The target is a glycosyltransferase family 2 protein from Roseobacteraceae.

Target sequence: MNWGLSATILAPAADILRFAAYHIELGAHRLYIYLDDDNPAAFNPLKDHPKVRVQTCDAAHWKKLGGRRPVKHQARQTMNATHAYHRRAEVDWLIHMDADEFTWMPTSSLCRT

Starting minibinder sequence: RRFRRLRLLPIDASPDYVYLRIYDEHGNVYDVRVPVDDDGIATYRYYDDDDNYFIIIARRRRRQ

The two are predicted to dock like this:
């Protein structure tokens, strides 16, 4: 059984790269990463990884999905998860974790605060 | 603020259920069988000791 994980992330590139490596090691077949800002330090390494589908959520992205960038992070997560679900099927199951604020943050960030 | 960890691994699925393995912050491992609704969606809510929660949403893709 192949599974994929979709995530909308606003974080330093090092944290995003650790998040990706962690889930690939855990057995994810595909990661659908939506960068919630312009983050070329995360984008460039991720775009070349065969298991990662990364894109930047710029103004064109939100216009395509139906308008303007939603103010609430949870709304952005939901729209991107729906977008990932409608892409060409590469996995048997698509997983999305939605939480009350920050509960899905990459584990590699545990010690920053 | 303490960063929360919750790891999950889908381990098996049938037309009516998805089986999730959940690894918590304390090193416990939980295997849960989550029913799949008529739209192909399985939803599971997990609470930690501080009443923070994760909503895990698994959606079945059409067979290839």

Every structure here is a computer model, and every verdict on binding is a prediction from scoring that model, not a measurement.

The first variant is R60E. Binder R60, in the fifth strand, lies against target W93 and makes a backbone hydrogen bond to target Y85. The variant is inferior to the starting design by the score. It has no reliably modelled placement, so its contacts cannot be read. Glutamate is shorter and oppositely charged, and may be a poorer partner for the tryptophan ring.

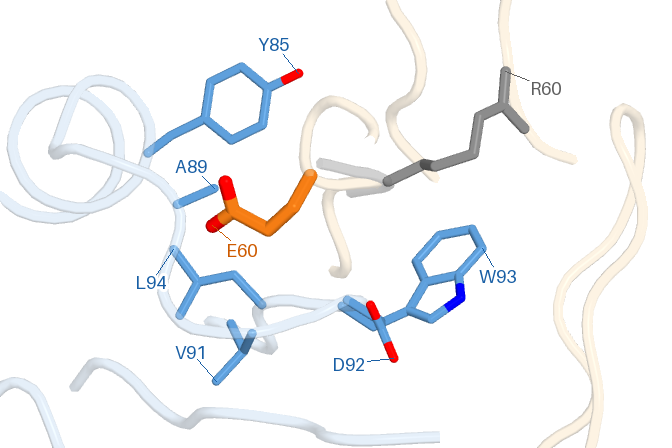
R60E near target Y85, D92 and W93, with the old side chain gray, the new one orange and target residues blue. Only one of the repeated predictions is pictured each time, with dashes for its possible hydrogen bonds; the discussion ignores those that don't recur across predictions.

I55F changes a residue in the same strand whose backbone hydrogen-bonds to that of target D98. The score puts it below the starting design. The model cannot settle on a binding position, but a bulky, nonpolar ring plausibly sits badly beside an aspartate.

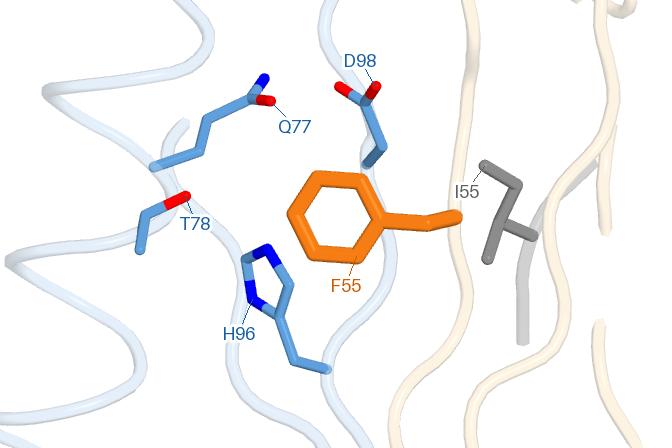
I55F with target Q77, T78, H96 and D98.

I55A+R61E pairs that position with the loop just after the strand. Binder R61 hydrogen-bonds to the backbones of target Y85, R87 and D92, and rests against Y85, A89, V91 and D92. This pair scores as inferior, with no dependable pose. Glutamate cannot donate arginine's side-chain hydrogen bonds and may be repelled by target D92, though the alanine could also be responsible.

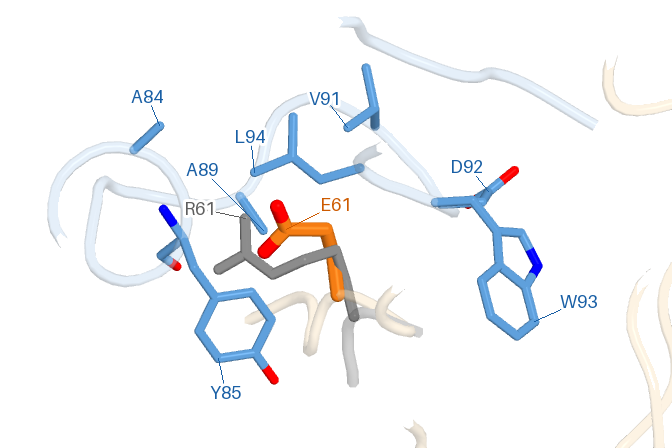
R61E with target residues including Y85, A89, V91 and D92.

I56V removes one carbon from a binder side chain that touches target M97. By the score, the starting design is the superior of the two. The variant's placement is uncertain; perhaps valine is too short to keep the hydrophobic contact.

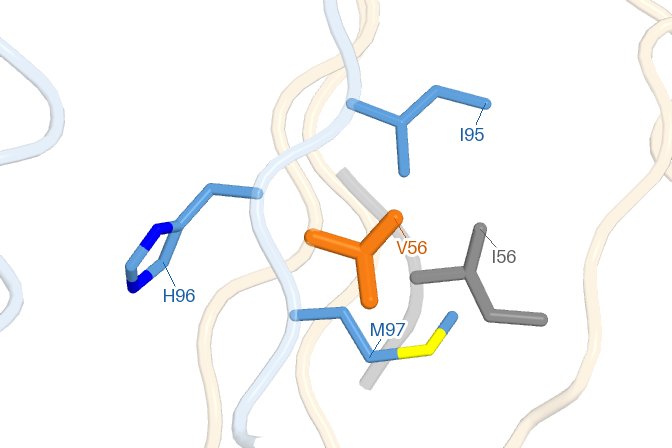
I56V beside target I95, H96 and M97.

In A58F+Q64W, binder A58 sits against target W93, while the terminal Q64 has no lasting contact. The result is an inferior score and no trustworthy pose. Phenylalanine might crowd a space that fits alanine, but the two substitutions cannot be separated here.

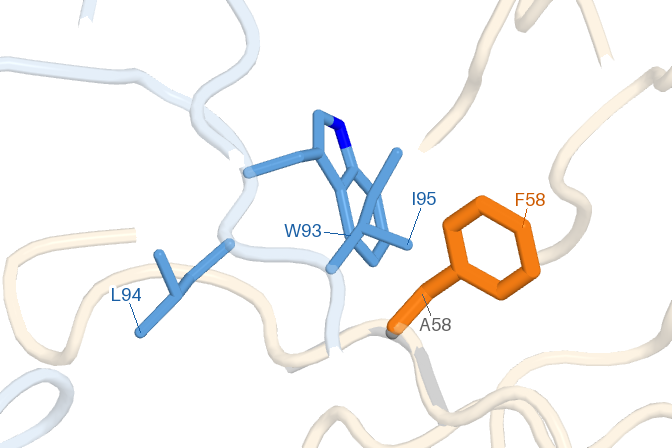
A58F beside target W93, L94 and I95.

F3Y adds a hydroxyl to a ring in the binder's opening loop that contacts target W104 and P106. This variant ranks as inferior to the starting design. The model does not place it with confidence, and the old contacts do not explain why so small a change matters.

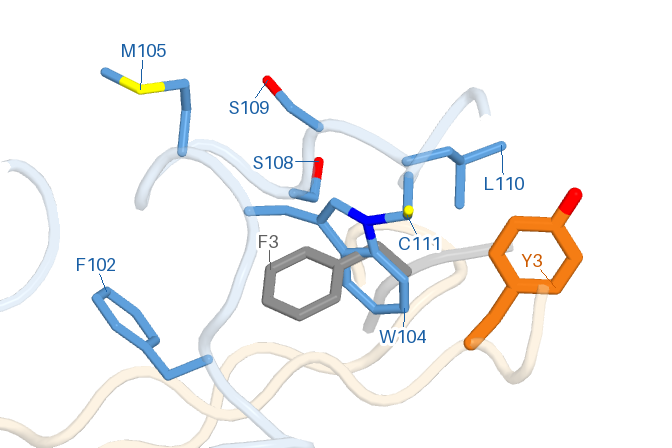
F3Y with target residues including F102, W104 and M105.

A58G+R59K alters neighbours in the binder's fifth strand. A58 touches target W93, and R59 lies on target Y85 while pairing backbone to backbone with target L94. The variant is far inferior by the score and yields no reliable pose. Glycine could loosen the strand, and lysine lacks the flat guanidinium group that can lie against a tyrosine. Either or both may contribute.

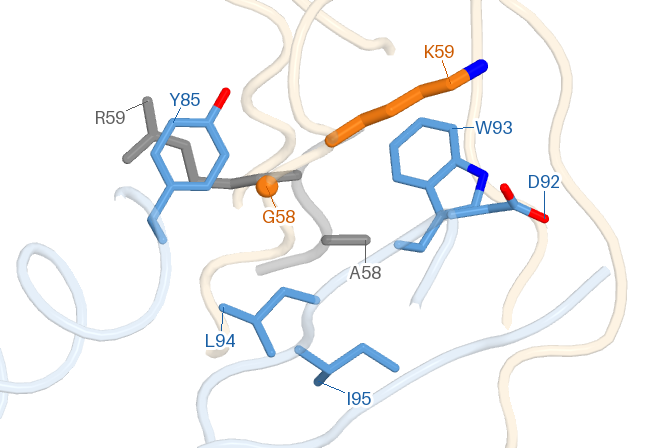
A58G+R59K with target Y85, D92, W93, L94 and I95.

R2A trims a residue in the binder's opening loop that has no consistent contact with the target. The score is essentially unchanged, and the substitution is not kept. Alanine makes no steady contact either, which suggests this side chain matters little. Elsewhere, binder L8 loses touch with target M97 at no evident cost.

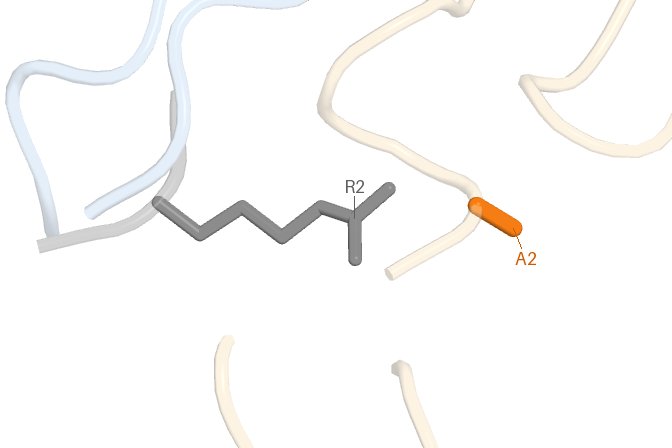
R2A, with the old binder laid onto the new pose and no target residue close enough to draw.

R59D changes on its own the binder residue that meets target Y85 and L94. It comes out inferior by the score. No convincing pose emerges, but a short, acidic side chain probably cannot cover the tyrosine as arginine does. Together with the earlier lysine variant, this is consistent with a preference for arginine.

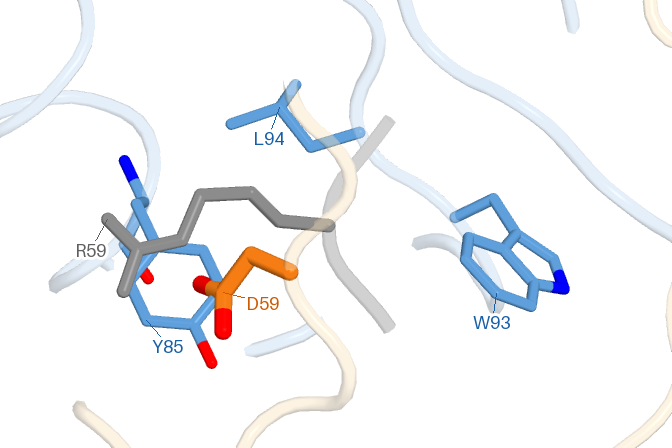
R59D, laid onto the earlier design's pose, with target Y85, W93 and L94.

Q64F puts an aromatic ring at the binder's C-terminus, where glutamine has no regular partner on the target. It scores about level with the starting design, which stays in place. Phenylalanine finds no partner either. That tolerance hints that A58F caused the trouble in A58F+Q64W, although tryptophan is never tried alone.

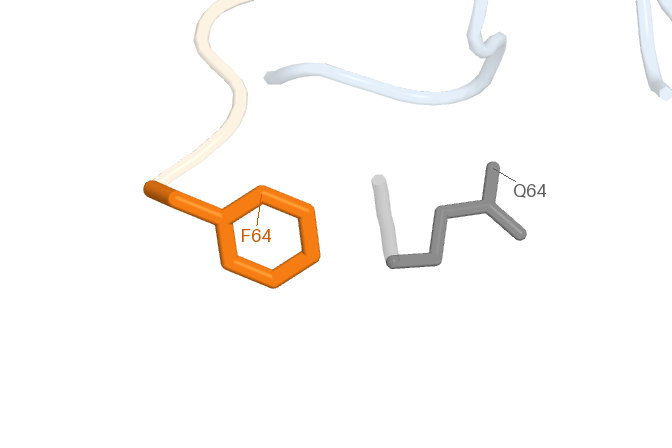
Q64F, with the old binder laid onto the new pose and no target residue within drawing range.

R7L is in the binder's first strand, where the arginine hydrogen-bonds to target Y22 and leans against it. This variant is superior by the score and becomes the working design. Leucine gives up the hydrogen bond but contacts Y22, H23 and L26 along the target helix. Binder P10 also picks up target M1 and W93, while binder L8 loses target M97. The helix face is largely aromatic and nonpolar, so broader hydrophobic packing probably outweighs the lost polar bond.

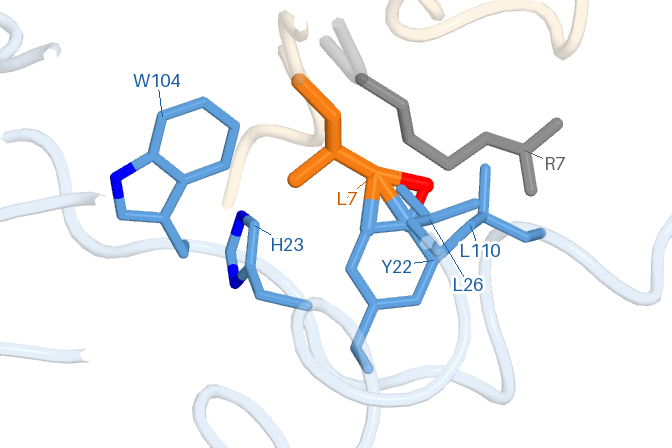
R7L with target Y22, H23, L26, W104 and L110.

I55N is made on this working design, where the isoleucine's only contact is its backbone pairing with target D98. The score rates it superior, and it is carried forward with R7L. Asparagine keeps the pairing, packs against target D98 and makes additional hydrogen bonds to it. Its amide can donate to an aspartate, which isoleucine, phenylalanine and alanine side chains cannot do. That likely explains the gain, and it fits both earlier variants at this position.

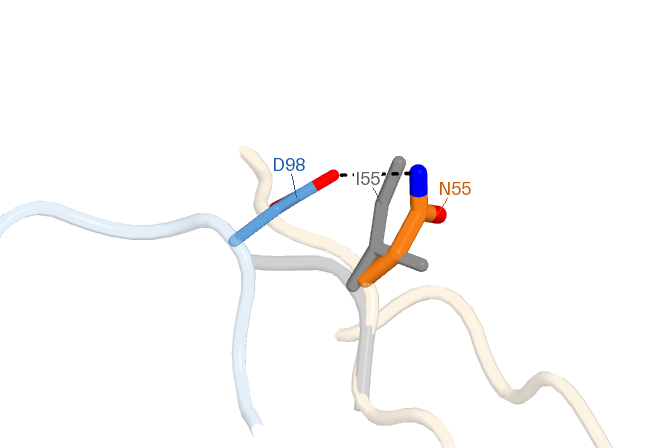
I55N beside target D98.

F54S shrinks the preceding binder residue, whose ring now rests on target M97 and A99. By the score it is roughly a tie, so the working design keeps F54. Serine only grazes target D98 and A99, but binder L6 now reaches target M97 and binder I57 reaches target D98. Those contacts may make up for the missing ring.

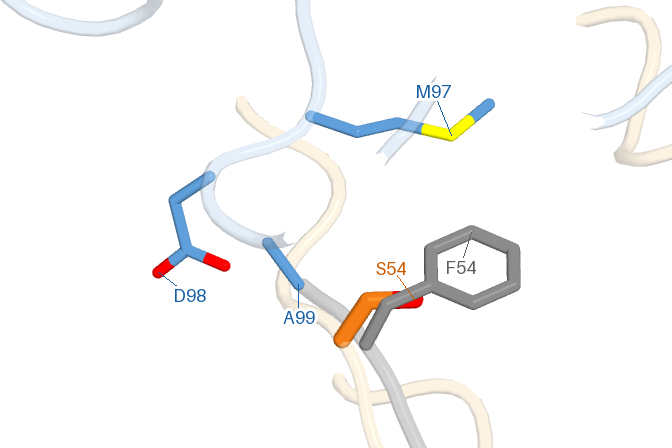
F54S with target M97, D98 and A99.

F3P+R4A reworks the binder's opening loop. By now F3 only brushes the target from T103 to T107, while R4 hydrogen-bonds to the backbone of target T103 and contacts T103 and W104. The score hardly moves, and the pair is set aside. Proline has no steady contact, and the alanine lies on target Y22. The loop seems able to exchange one set of contacts for another.

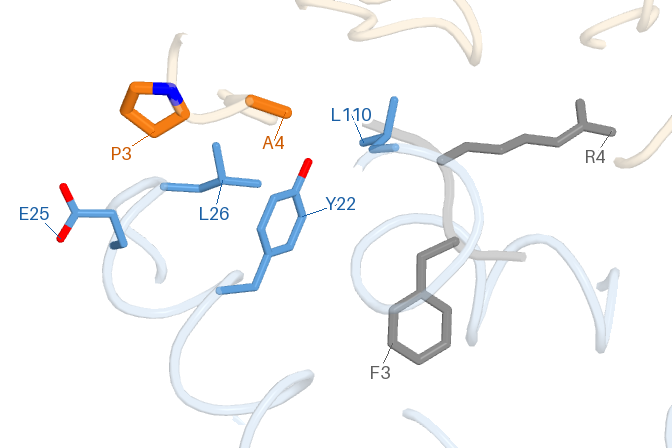
F3P+R4A, with the old binder laid onto the new pose, near target Y22, E25, L26 and L110.

F3P+P10L combines the same loop substitution, at the loosely held F3, with one in the first strand, where binder P10 touches target M1 and W93. The combination earns a superior score and becomes the working design. The binder shifts on the target: L10 contacts target W3 as well as M1 and W93, while P3 merely skims target E101 and F102. Binder L7 and L9 gain packing on target Y22 and L26 respectively, and binder L8 gains a backbone hydrogen bond to target H23. Leucine may fill the nonpolar patch better and suit a strand better than proline, but neither substitution is tested alone, so the credit belongs to the pair.

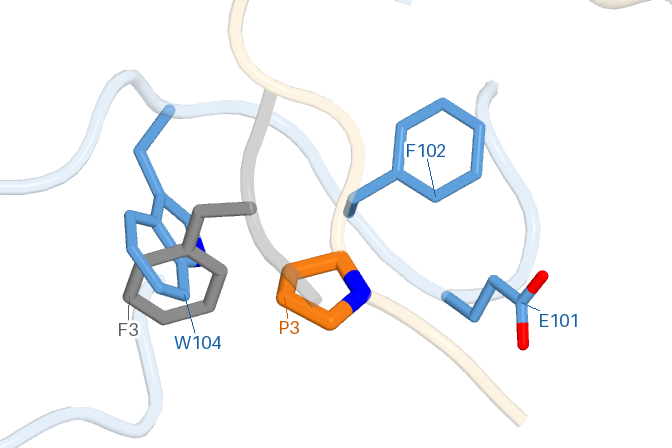
F3P, with the old binder laid onto the new pose, near target E101, F102 and W104.

R5F replaces a binder loop residue that lies against target M105. It is neither superior nor inferior to any clear degree, and is not adopted. The ring contacts target F19 and W104, binder R4 meets target T103, and binder Y53 hydrogen-bonds to target D100. Meanwhile binder N55 loses part of its hold on target D98, and binder I56 leaves target M97. The gains and losses appear to cancel.

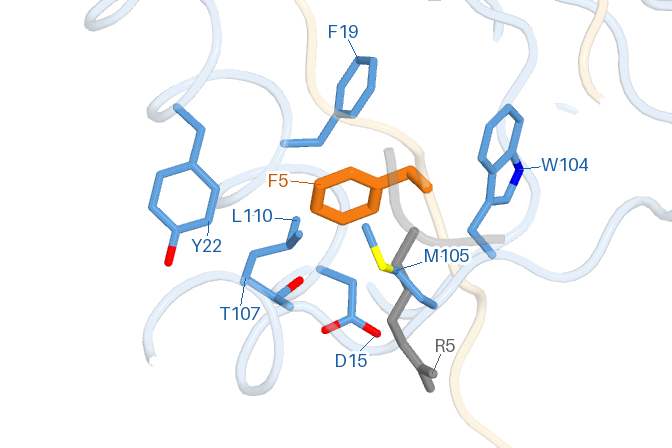
R5F with target residues including F19, Y22, W104 and M105.

L8V shortens a first-strand binder residue that packs against target I95 and M97 and makes a backbone hydrogen bond to target H23. The score marks it inferior to the working design. Valine keeps the hydrogen bond and target M97 but no longer reaches I95. Binder F54 also loses target M97, and binder N55 loses a hydrogen bond to target D98. Leucine's extra reach probably helps seat both strands.

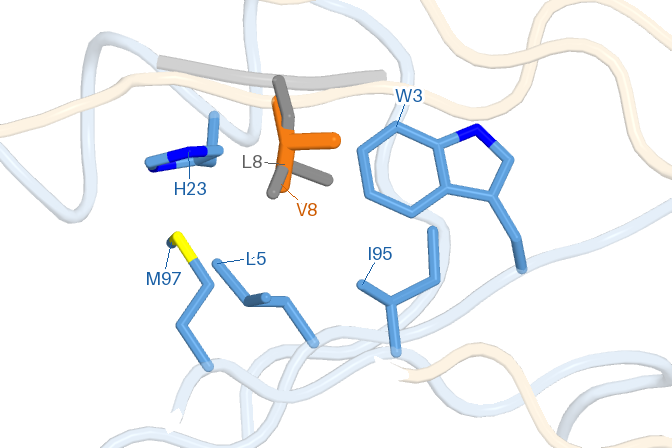
L8V with target W3, L5, H23, I95 and M97.

The best design overall is therefore F3P+R7L+P10L+I55N. It is far superior to the starting design by the score, and its interface is modelled with confidence.

Final sequence: RRPRRLLLLLIDASPDYVYLRIYDEHGNVYDVRVPVDDDGIATYRYYDDDDNYFNIIARRRRRQ

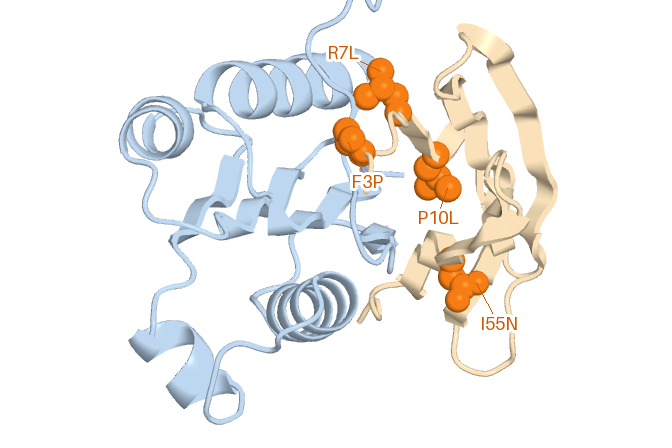
The whole final complex, with the target pale blue, the binder pale orange and side chains that differ from the start as orange spheres.

The predictions favor a binder that lays a strand alongside the target's D92 to D98 stretch, with binder positions 55, 57, 59 and 61 pairing with the backbones of target D98, H96, L94 and D92. Position 55 does best with asparagine, which can hydrogen-bond to target D98. Isoleucine at 56 covers target M97, and a small alanine at 58 fits against target W93. Arginines at binder 59 to 61 suit the region around target Y85, D92 and W93, and every variant that puts an acid in their place is predicted to bind less well.

The other favored feature is a hydrophobic first strand, with leucines at binder 7 to 10. Position 7 covers target Y22, H23 and L26, position 8 reaches I95 and M97, position 9 meets W3 and L26, and position 10 meets M1, W3 and W93. Shortening binder 8 or 56 to valine is best avoided, as is phenylalanine at 55 and, less certainly, either bulk or glycine at 58. Binder positions 2, 4, 5, 54 and 64 tolerate the changes tried without a predicted gain, and position 3 gives mixed results, so the predictions favor concentrating on strand pairing and on the hydrophobic packing beside it.